# Nanobody design against a putative pre-16S rRNA nuclease

The target is a putative pre-16S rRNA nuclease from Erysipelotrichales.

Target sequence: MARIIGLDLGSVTCGVAISDATGLVARTLKTIRFPSEDYDICFDEVLDLLEKNQVKKVVLGLPKHMNGDIGTRAEISIQFAEELKKEGYDVTLWDERLTTVSATRILLEGDVSRKKRKKIIDQLAAVEILQGYLDQQNGGV

Starting nanobody, numbered sequentially along the chain: DVQLQESGGGLVQAGGSLRLSCAASGSISSFLLMGWWRQAPGKEREFVARINVLGGVTLADSVKGRFTISIDSAENTLALQMNRLKPEDTAVYYCFANNSYGYWGQGTQVTVSS

Structure prediction before any mutation:
Amino acid sequence: MARIIGLDLGSVTCGVAISDATGLVARTLKTIRFPSEDYDICFDEVLDLLEKNQVKKVVLGLPKHMNGDIGTRAEISIQFAEELKKEGYDVTLWDERLTTVSATRILLEGDVSRKKRKKIIDQLAAVEILQGYLDQQNGGV
Amino acid sequence: DVQLQESGGGLVQAGGSLRLSCAASGSISSFLLMGWWRQAPGKEREFVARINVLGGVTLADSVKGRFTISIDSAENTLALQMNRLKPEDTAVYYCFANNSYGYWGQGTQVTVSS
Repeated sequence: MARIIGLDLGSVTCGVAISDATGLVARTLKTIRFPSEDYDICFDEVLDLLEKNQVKKVVLGLPKHMNGDIGTRAEISIQFAEELKKEGYDVTLWDERLTTVSATRILLEGDVSRKKRKKIIDQLAAVEILQGYLDQQNGGV
Repeated sequence: DVQLQESGGGLVQAGGSLRLSCAASGSISSFLLMGWWRQAPGKEREFVARINVLGGVTLADSVKGRFTISIDSAENTLALQMNRLKPEDTAVYYCFANNSYGYWGQGTQVTVSS
């Protein structure tokens, strides 16, 4: 069964999720770390993951301001998607506000360090992006 | 290796309630998402409800207002409270949880008679 990779592209990390063998659910694959805003390094690592996992379909989160405006972050994600398309991948941009009810909330137990909280949020964000897409494709909506 | 075990299924009349439980052999706090999918006879498995590690809940439109998903950290279980059950809710209900791996339970049968 063809797998799908979900991406949460940030300025210093890119969260990567992958679909399971059933095609119904997402799981974490990796968090790519790269020098601030050096998206060429991130892109090369994403291409390696896509090839290693034999993925043809990518779901990339599209960050919008809560008021719906397209900002610089969204433009970066759009350009990243276009470069992936040039490499032959099927890319869908996923409006992260469609899944924001469950995403980006900061609440864990105790005094969680900022670094630990960031790691969990990055992993969860990519999983929620891909899972939202899979739910739409596989029957909930 | 984590194993998930569902319980609480059974036969109930329309309008009734059931509570499903999913016990995990590993710590439930290690998962990013947990949830319930169901499969009715002759249909593909479909999403019902999920809850993430931050407490965010997503419900399928068909169950909003009737089903509630929750985690009991002390009992290390995931629960699905199903109220105002309809014959259309008849299905095998599967528990799911993930981290770097995805885990499915064996399923529990829910039958809603008219």

Every structure and binding outcome described here is computed rather than measured.

## The charged helix and the target strand

Trial 1. CDR2 Arg50 forms salt bridges with target Glu128 and Asp135 and rests against target Gln131. What does p.Arg50Ile do?

Prediction: The change is computed to be strongly unfavorable, so the starting nanobody remains the parent sequence. No reliable binding pose emerges. Isoleucine is short and uncharged, and probably leaves both acidic residues without a partner.

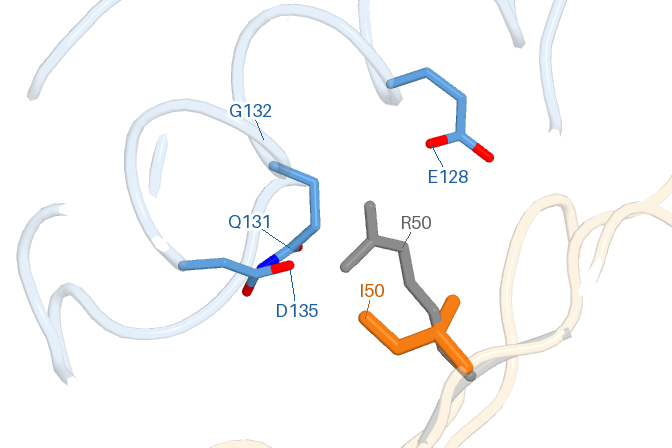
p.Arg50Ile, overlaid on the earlier pose near target Glu128, Gln131 and Asp135, with the old side chain gray, the new one orange and target residues blue. Dashes in these pictures mark polar contacts in a single prediction; the text follows the consensus of the predictions, so the two can differ.

Trial 2. CDR3 Asn98 hydrogen-bonds to the backbone of Ala26, in a target strand. How does p.Asn98Thr fare?

Prediction: Predicted affinity increases greatly, and this variant becomes the parent sequence. Thr98 keeps the hydrogen bond and adds packing against target Val25, Ala26 and Arg27, while framework Trp104 gains contact with target Thr22. Threonine probably suits this spot because it combines a hydroxyl with a methyl group that can pack.

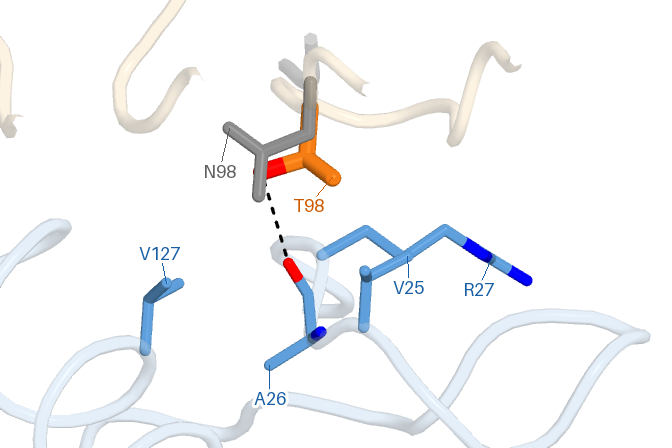
p.Asn98Thr beside target Val25, Ala26 and Arg27.

Trial 3. In CDR2, Arg50 bridges the two target acids, Gly55 has no lasting contact, and Thr58 grazes target Thr100, Asp135 and Val141. What follows from p.Arg50Tyr, p.Gly55Thr and p.Thr58Glu together?

Prediction: The set is predicted to be severely damaging and is dropped. The complex cannot be modelled with confidence. Losing the charge at position 50 may be enough, as in trial 1, though a glutamate near target Asp135 could add repulsion.

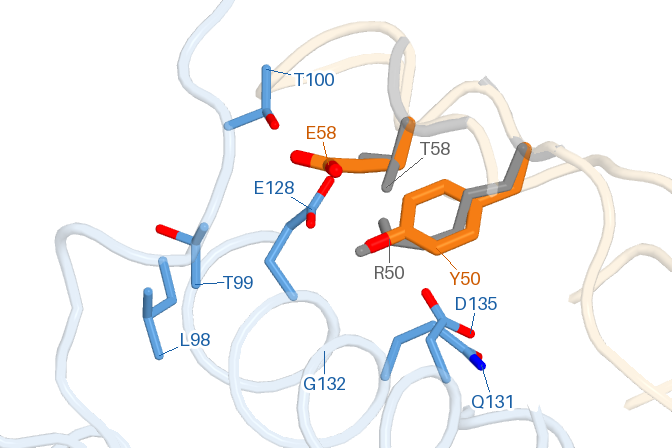
p.Arg50Tyr and p.Thr58Glu, overlaid on the earlier pose near target Thr100, Glu128 and Asp135.

Trial 4. CDR3 Ser100 makes a backbone hydrogen bond to target Arg27. Does p.Ser100Glu matter?

Prediction: Predicted binding is essentially unchanged, and the parent sequence stays. Glu100 makes the same bond and forms no salt bridge. A backbone contact presumably depends little on the side chain.

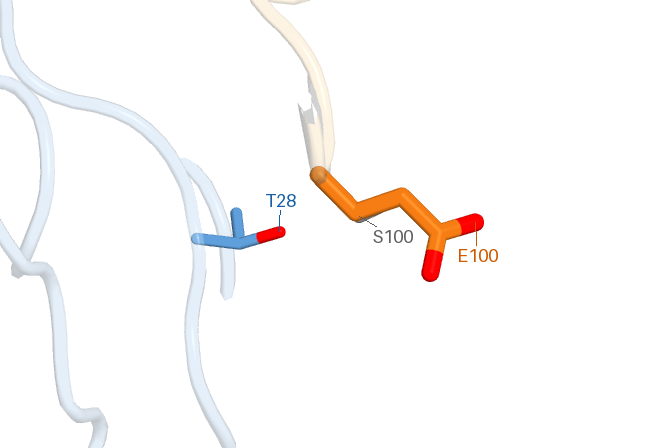
p.Ser100Glu near target Thr28.

## The hydrophobic patches and nearby loops

Trial 5. CDR2 Val53 skims target Ile120 and Leu124, CDR3 Phe96 lies against target Val25, and Ser100 bonds to target Arg27. What is the effect of p.Val53Trp, p.Phe96Trp and p.Ser100Leu?

Prediction: Predicted affinity decreases sharply, and none is kept. Trp53 packs against target Ile120, Trp96 adds target Gln131, and Leu100 adds target Thr28. However, binder Trp37 loses target Val25, Thr98 loses target Arg27, and Asn99 loses a hydrogen bond to target Thr28. The extra bulk may disturb the fit along the strand, but no single change can be blamed.

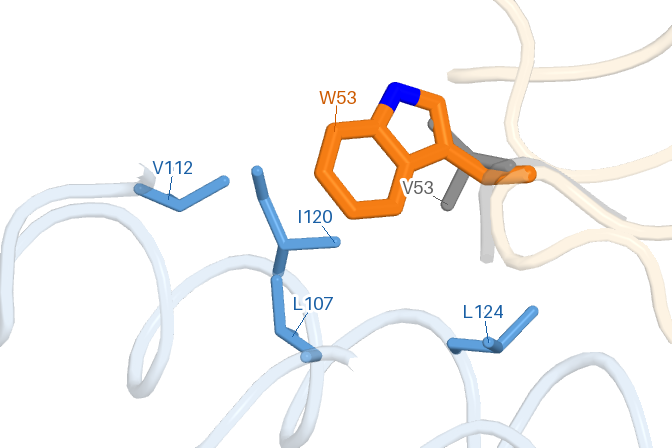
p.Val53Trp among target Leu107, Val112, Ile120 and Leu124.

Trial 6. Val53 sits at the fringe of target Ile120 and Leu124. What about p.Val53Ile alone?

Prediction: It is predicted to be tolerated, with no gain, and is not carried forward. The slightly longer side chain packs against target Ile120, a contact that seems too peripheral to matter.

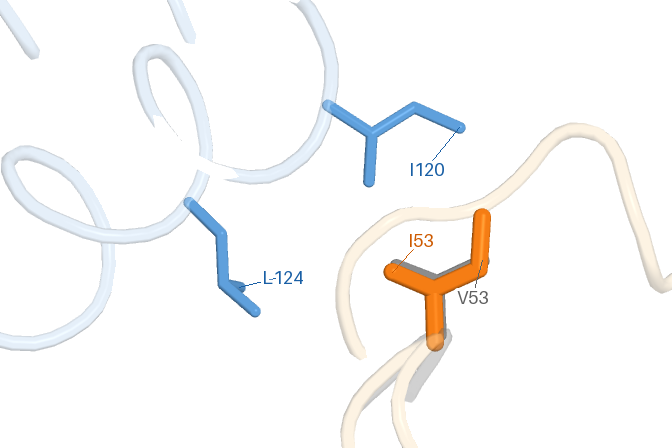
p.Val53Ile beside target Ile120 and Leu124.

Trial 7. CDR1 Ile28 has no consistent target contact, Val53 brushes target Ile120 and Leu124, and Ser100 bonds to target Arg27. How do p.Ile28Val, p.Val53Ile and p.Ser100Glu combine?

Prediction: Predicted binding is about the same, so the parent sequence stands. Val28 stays out of contact, while Ile53 and Glu100 behave as they do separately.

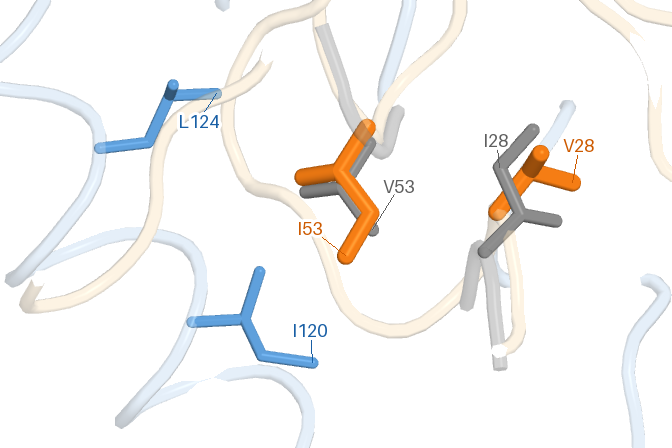
p.Val53Ile and p.Ile28Val, with target Ile120 and Leu124.

Trial 8. Val53 borders target Ile120 and Leu124. In CDR3, Asn99 makes backbone hydrogen bonds with target Thr28, and Tyr101 grazes target Arg27. What comes of p.Val53Ile, p.Asn99Gly and p.Tyr101Gly?

Prediction: The trio is predicted to be tolerated but is not adopted. Gly99 keeps the backbone bonds and Ile53 reaches target Leu108 and Ile120, while Thr98 loses its packing on target Arg27. The two deleted side chains apparently contribute little.

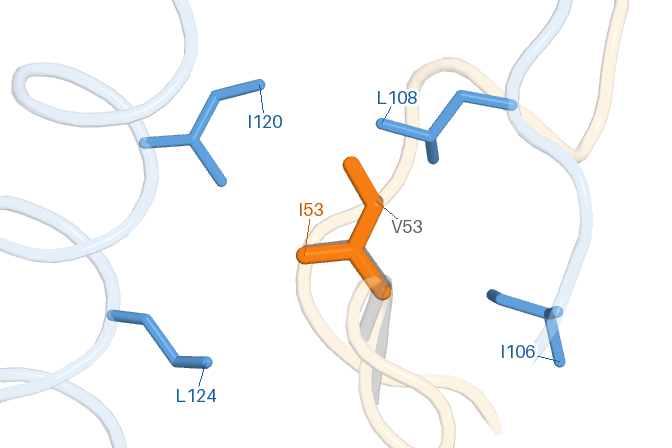
p.Val53Ile with target Leu108, Ile120 and Leu124.

Trial 9. CDR1 Leu32 rests on target Gln123, Phe96 on target Val25, and Asn99 bonds to target Thr28. What happens with p.Leu32Lys, p.Phe96Tyr and p.Asn99Val?

Prediction: Predicted binding is greatly reduced, and the set is discarded. With no trustworthy pose, the cause is uncertain. Lys32 may bring charge too near the target's hydrophobic helix face, or branched Val99 may hinder the backbone pairing.

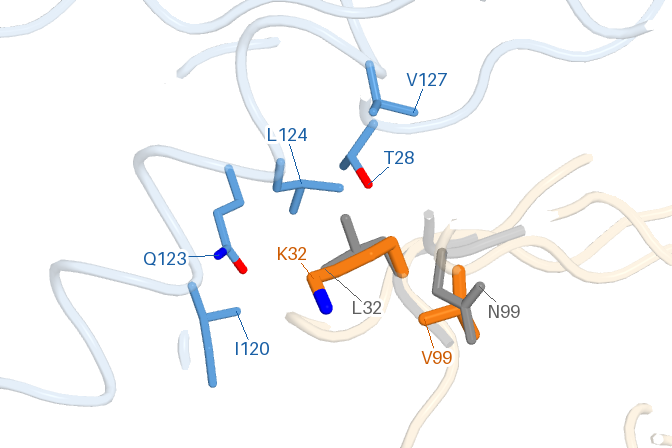
p.Leu32Lys and p.Asn99Val with target Thr28, Gln123, Leu124 and Val127.

## CDR2 on the helices and CDR3 alongside

Trial 10. Arg50 pairs with target Glu128 and Asp135 and touches target Gln131. How does p.Arg50Lys compare?

Prediction: Predicted affinity holds roughly steady, and the parent sequence keeps arginine. Lys50 forms both salt bridges and packs against target Asp135 instead of Gln131. Set beside the isoleucine and tyrosine variants, this suggests that a long, positive side chain is what counts.

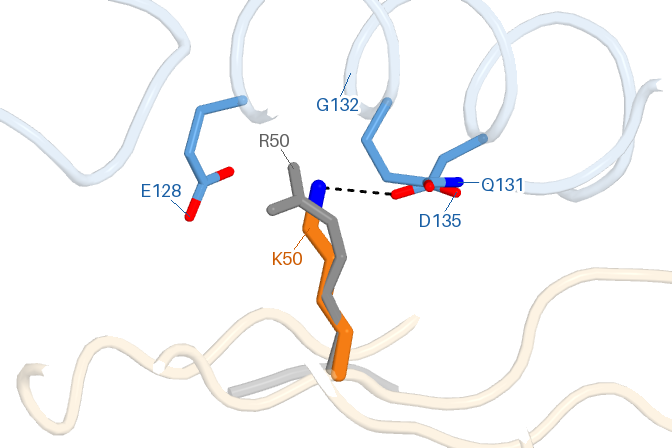
p.Arg50Lys with target Glu128, Gln131 and Asp135.

Trial 11. CDR2 Asn52 hydrogen-bonds to target Glu128 and touches target Leu124, Leu54 lies against target Ile121 and Leu124, and Ser100 bonds to target Arg27. What do p.Asn52Tyr, p.Leu54Gln and p.Ser100Gly do?

Prediction: Together they are computed to be highly unfavorable and are set aside. No dependable pose is found. Tyrosine may be too large for the asparagine's site, and polar glutamine may suit the hydrophobic patch poorly, but this trial cannot separate the effects.

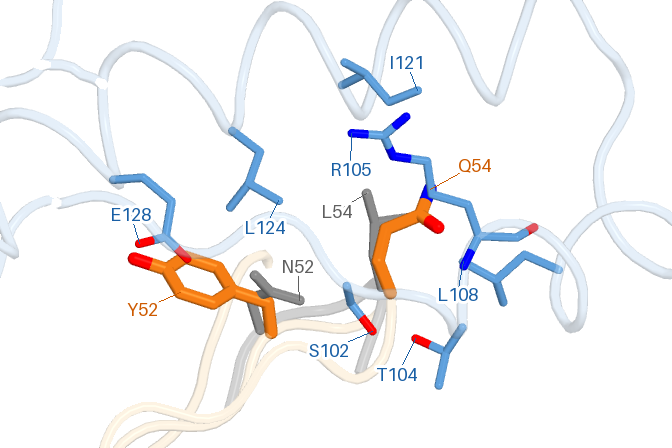
p.Leu54Gln and p.Asn52Tyr, overlaid on the earlier pose near target Thr104, Ile121, Leu124 and Glu128.

Trial 12. Leu54 contacts target Ile121 and Leu124, CDR2 Gly56 skims target Thr100, and Tyr101 skims target Arg27. What is the result of p.Leu54Val, p.Gly56Phe and p.Tyr101Trp?

Prediction: Predicted affinity decreases, and the parent sequence stays. Val54 moves to target Thr104, Leu107 and Leu108, Phe56 packs against target Thr100 and Ala103, and Asn52 gains a hydrogen bond to target Thr104. Trp101 remains marginal. These contacts do not explain the decline, though replacing the flexible glycine may strain CDR2.

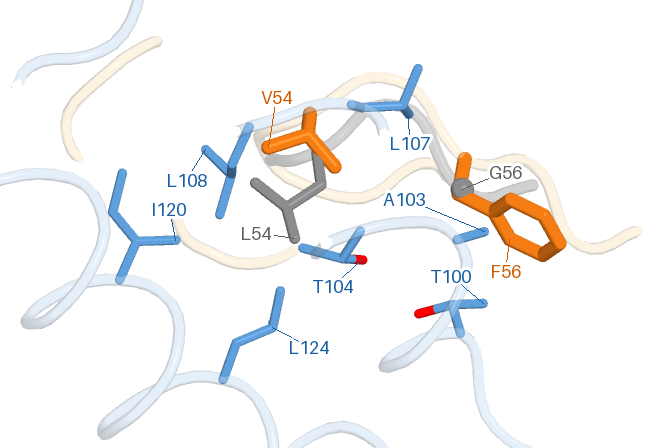
p.Leu54Val and p.Gly56Phe with target Thr100, Ala103, Thr104, Leu107 and Leu108.

Trial 13. CDR2 Val57 lightly touches target Thr100, Phe96 lies on target Val25, and CDR3 Gly102 grazes target Arg27. How do p.Val57Ile, p.Phe96Tyr and p.Gly102Ala fare?

Prediction: Predicted binding is improved, and all three enter the parent sequence. Ile57 remains peripheral, Tyr96 keeps the contact with target Val25, and Ala102 now packs against target Asp20. The added methyl group may fill a gap or steady CDR3, but the credit belongs to the set. Tyr96 is evidently acceptable here, which points toward the other changes in trial 9.

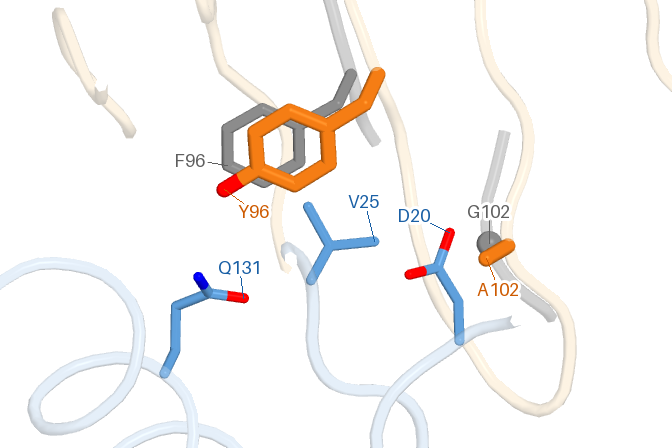
p.Phe96Tyr and p.Gly102Ala with target Asp20, Val25 and Gln131.

Trial 14. In this parent sequence, Leu54 nestles among target Thr104, Ile120, Ile121 and Leu124. What does p.Leu54Val do alone?

Prediction: Predicted binding is effectively unchanged, and leucine stays. Val54 keeps target Leu124 and trades the other contacts for target Ala103 and Leu107. The patch seems to accept either aliphatic residue, so the decline in trial 12 more likely involves the accompanying changes.

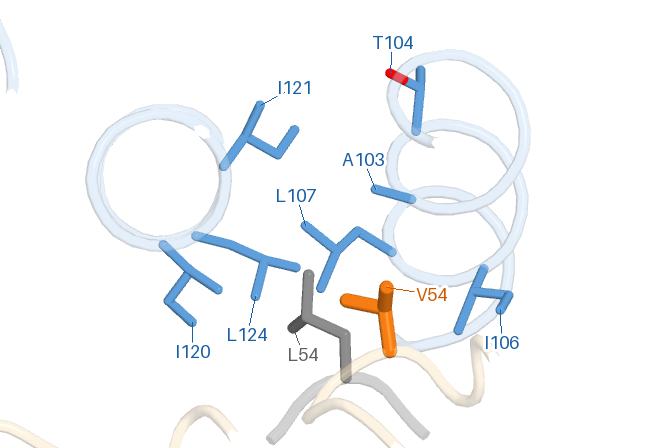
p.Leu54Val with target Ala103, Thr104, Leu107 and Leu124.

Trial 15. Asn52 now hydrogen-bonds to target Thr100 and Glu128 and touches target Leu124. What is the effect of p.Asn52Trp?

Prediction: The change is computed to be unfavorable and is not kept. Trp52 packs against target Leu124, Val127 and Glu128 but makes neither hydrogen bond. Despite some new contacts elsewhere, binder Leu33 loses target Val127 and Gln131, and framework Phe47 loses target Asp135. The large ring probably displaces its neighbors from the helix, consistent with the tyrosine-containing variant in trial 11.

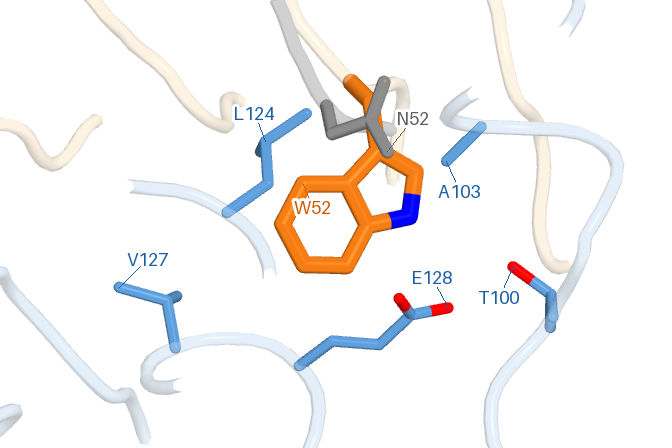
p.Asn52Trp with target Thr100, Leu124, Val127 and Glu128.

## The whole interface

The best design comes from trial 13 and carries p.Val57Ile, p.Phe96Tyr, p.Asn98Thr and p.Gly102Ala. Its interface is modelled with confidence, and its predicted binding is greatly improved over the start.

Final sequence: DVQLQESGGGLVQAGGSLRLSCAASGSISSFLLMGWWRQAPGKEREFVARINVLGGITLADSVKGRFTISIDSAENTLALQMNRLKPEDTAVYYCYATNSYAYWGQGTQVTVSS

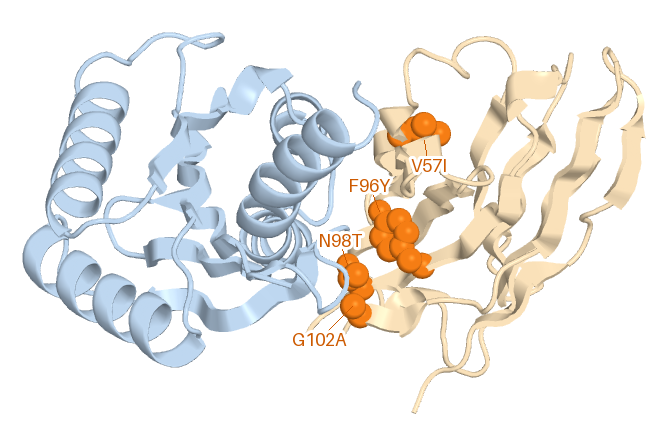
The final complex, with the target pale blue, the binder pale orange and the side chains that differ from the start as orange spheres.

On the target's helices, the predictions favor arginine or lysine at binder position 50, facing target Glu128 and Asp135. They also favor a small hydrogen-bonding residue at 52 and an aliphatic one at 54, against target Leu124. Binder Leu33 covers target Val127 and Gln131, though no trial varies it.

Along the target strand, the predictions favor threonine at binder position 98, with the backbone at 99 and 100 free to bond to target Thr28 and Arg27. Phenylalanine or tyrosine at 96 joins the unvaried framework residues Trp37, Arg45 and Trp104 around target Leu24 and Val25. Tyr96, Ile57 and Ala102 are favored as a group.

The predictions argue against removing the charge at binder position 50, placing a large ring at 52, or enlarging several interface residues at once. Extra contacts alone do not reliably raise predicted affinity, especially when they come at the cost of existing ones.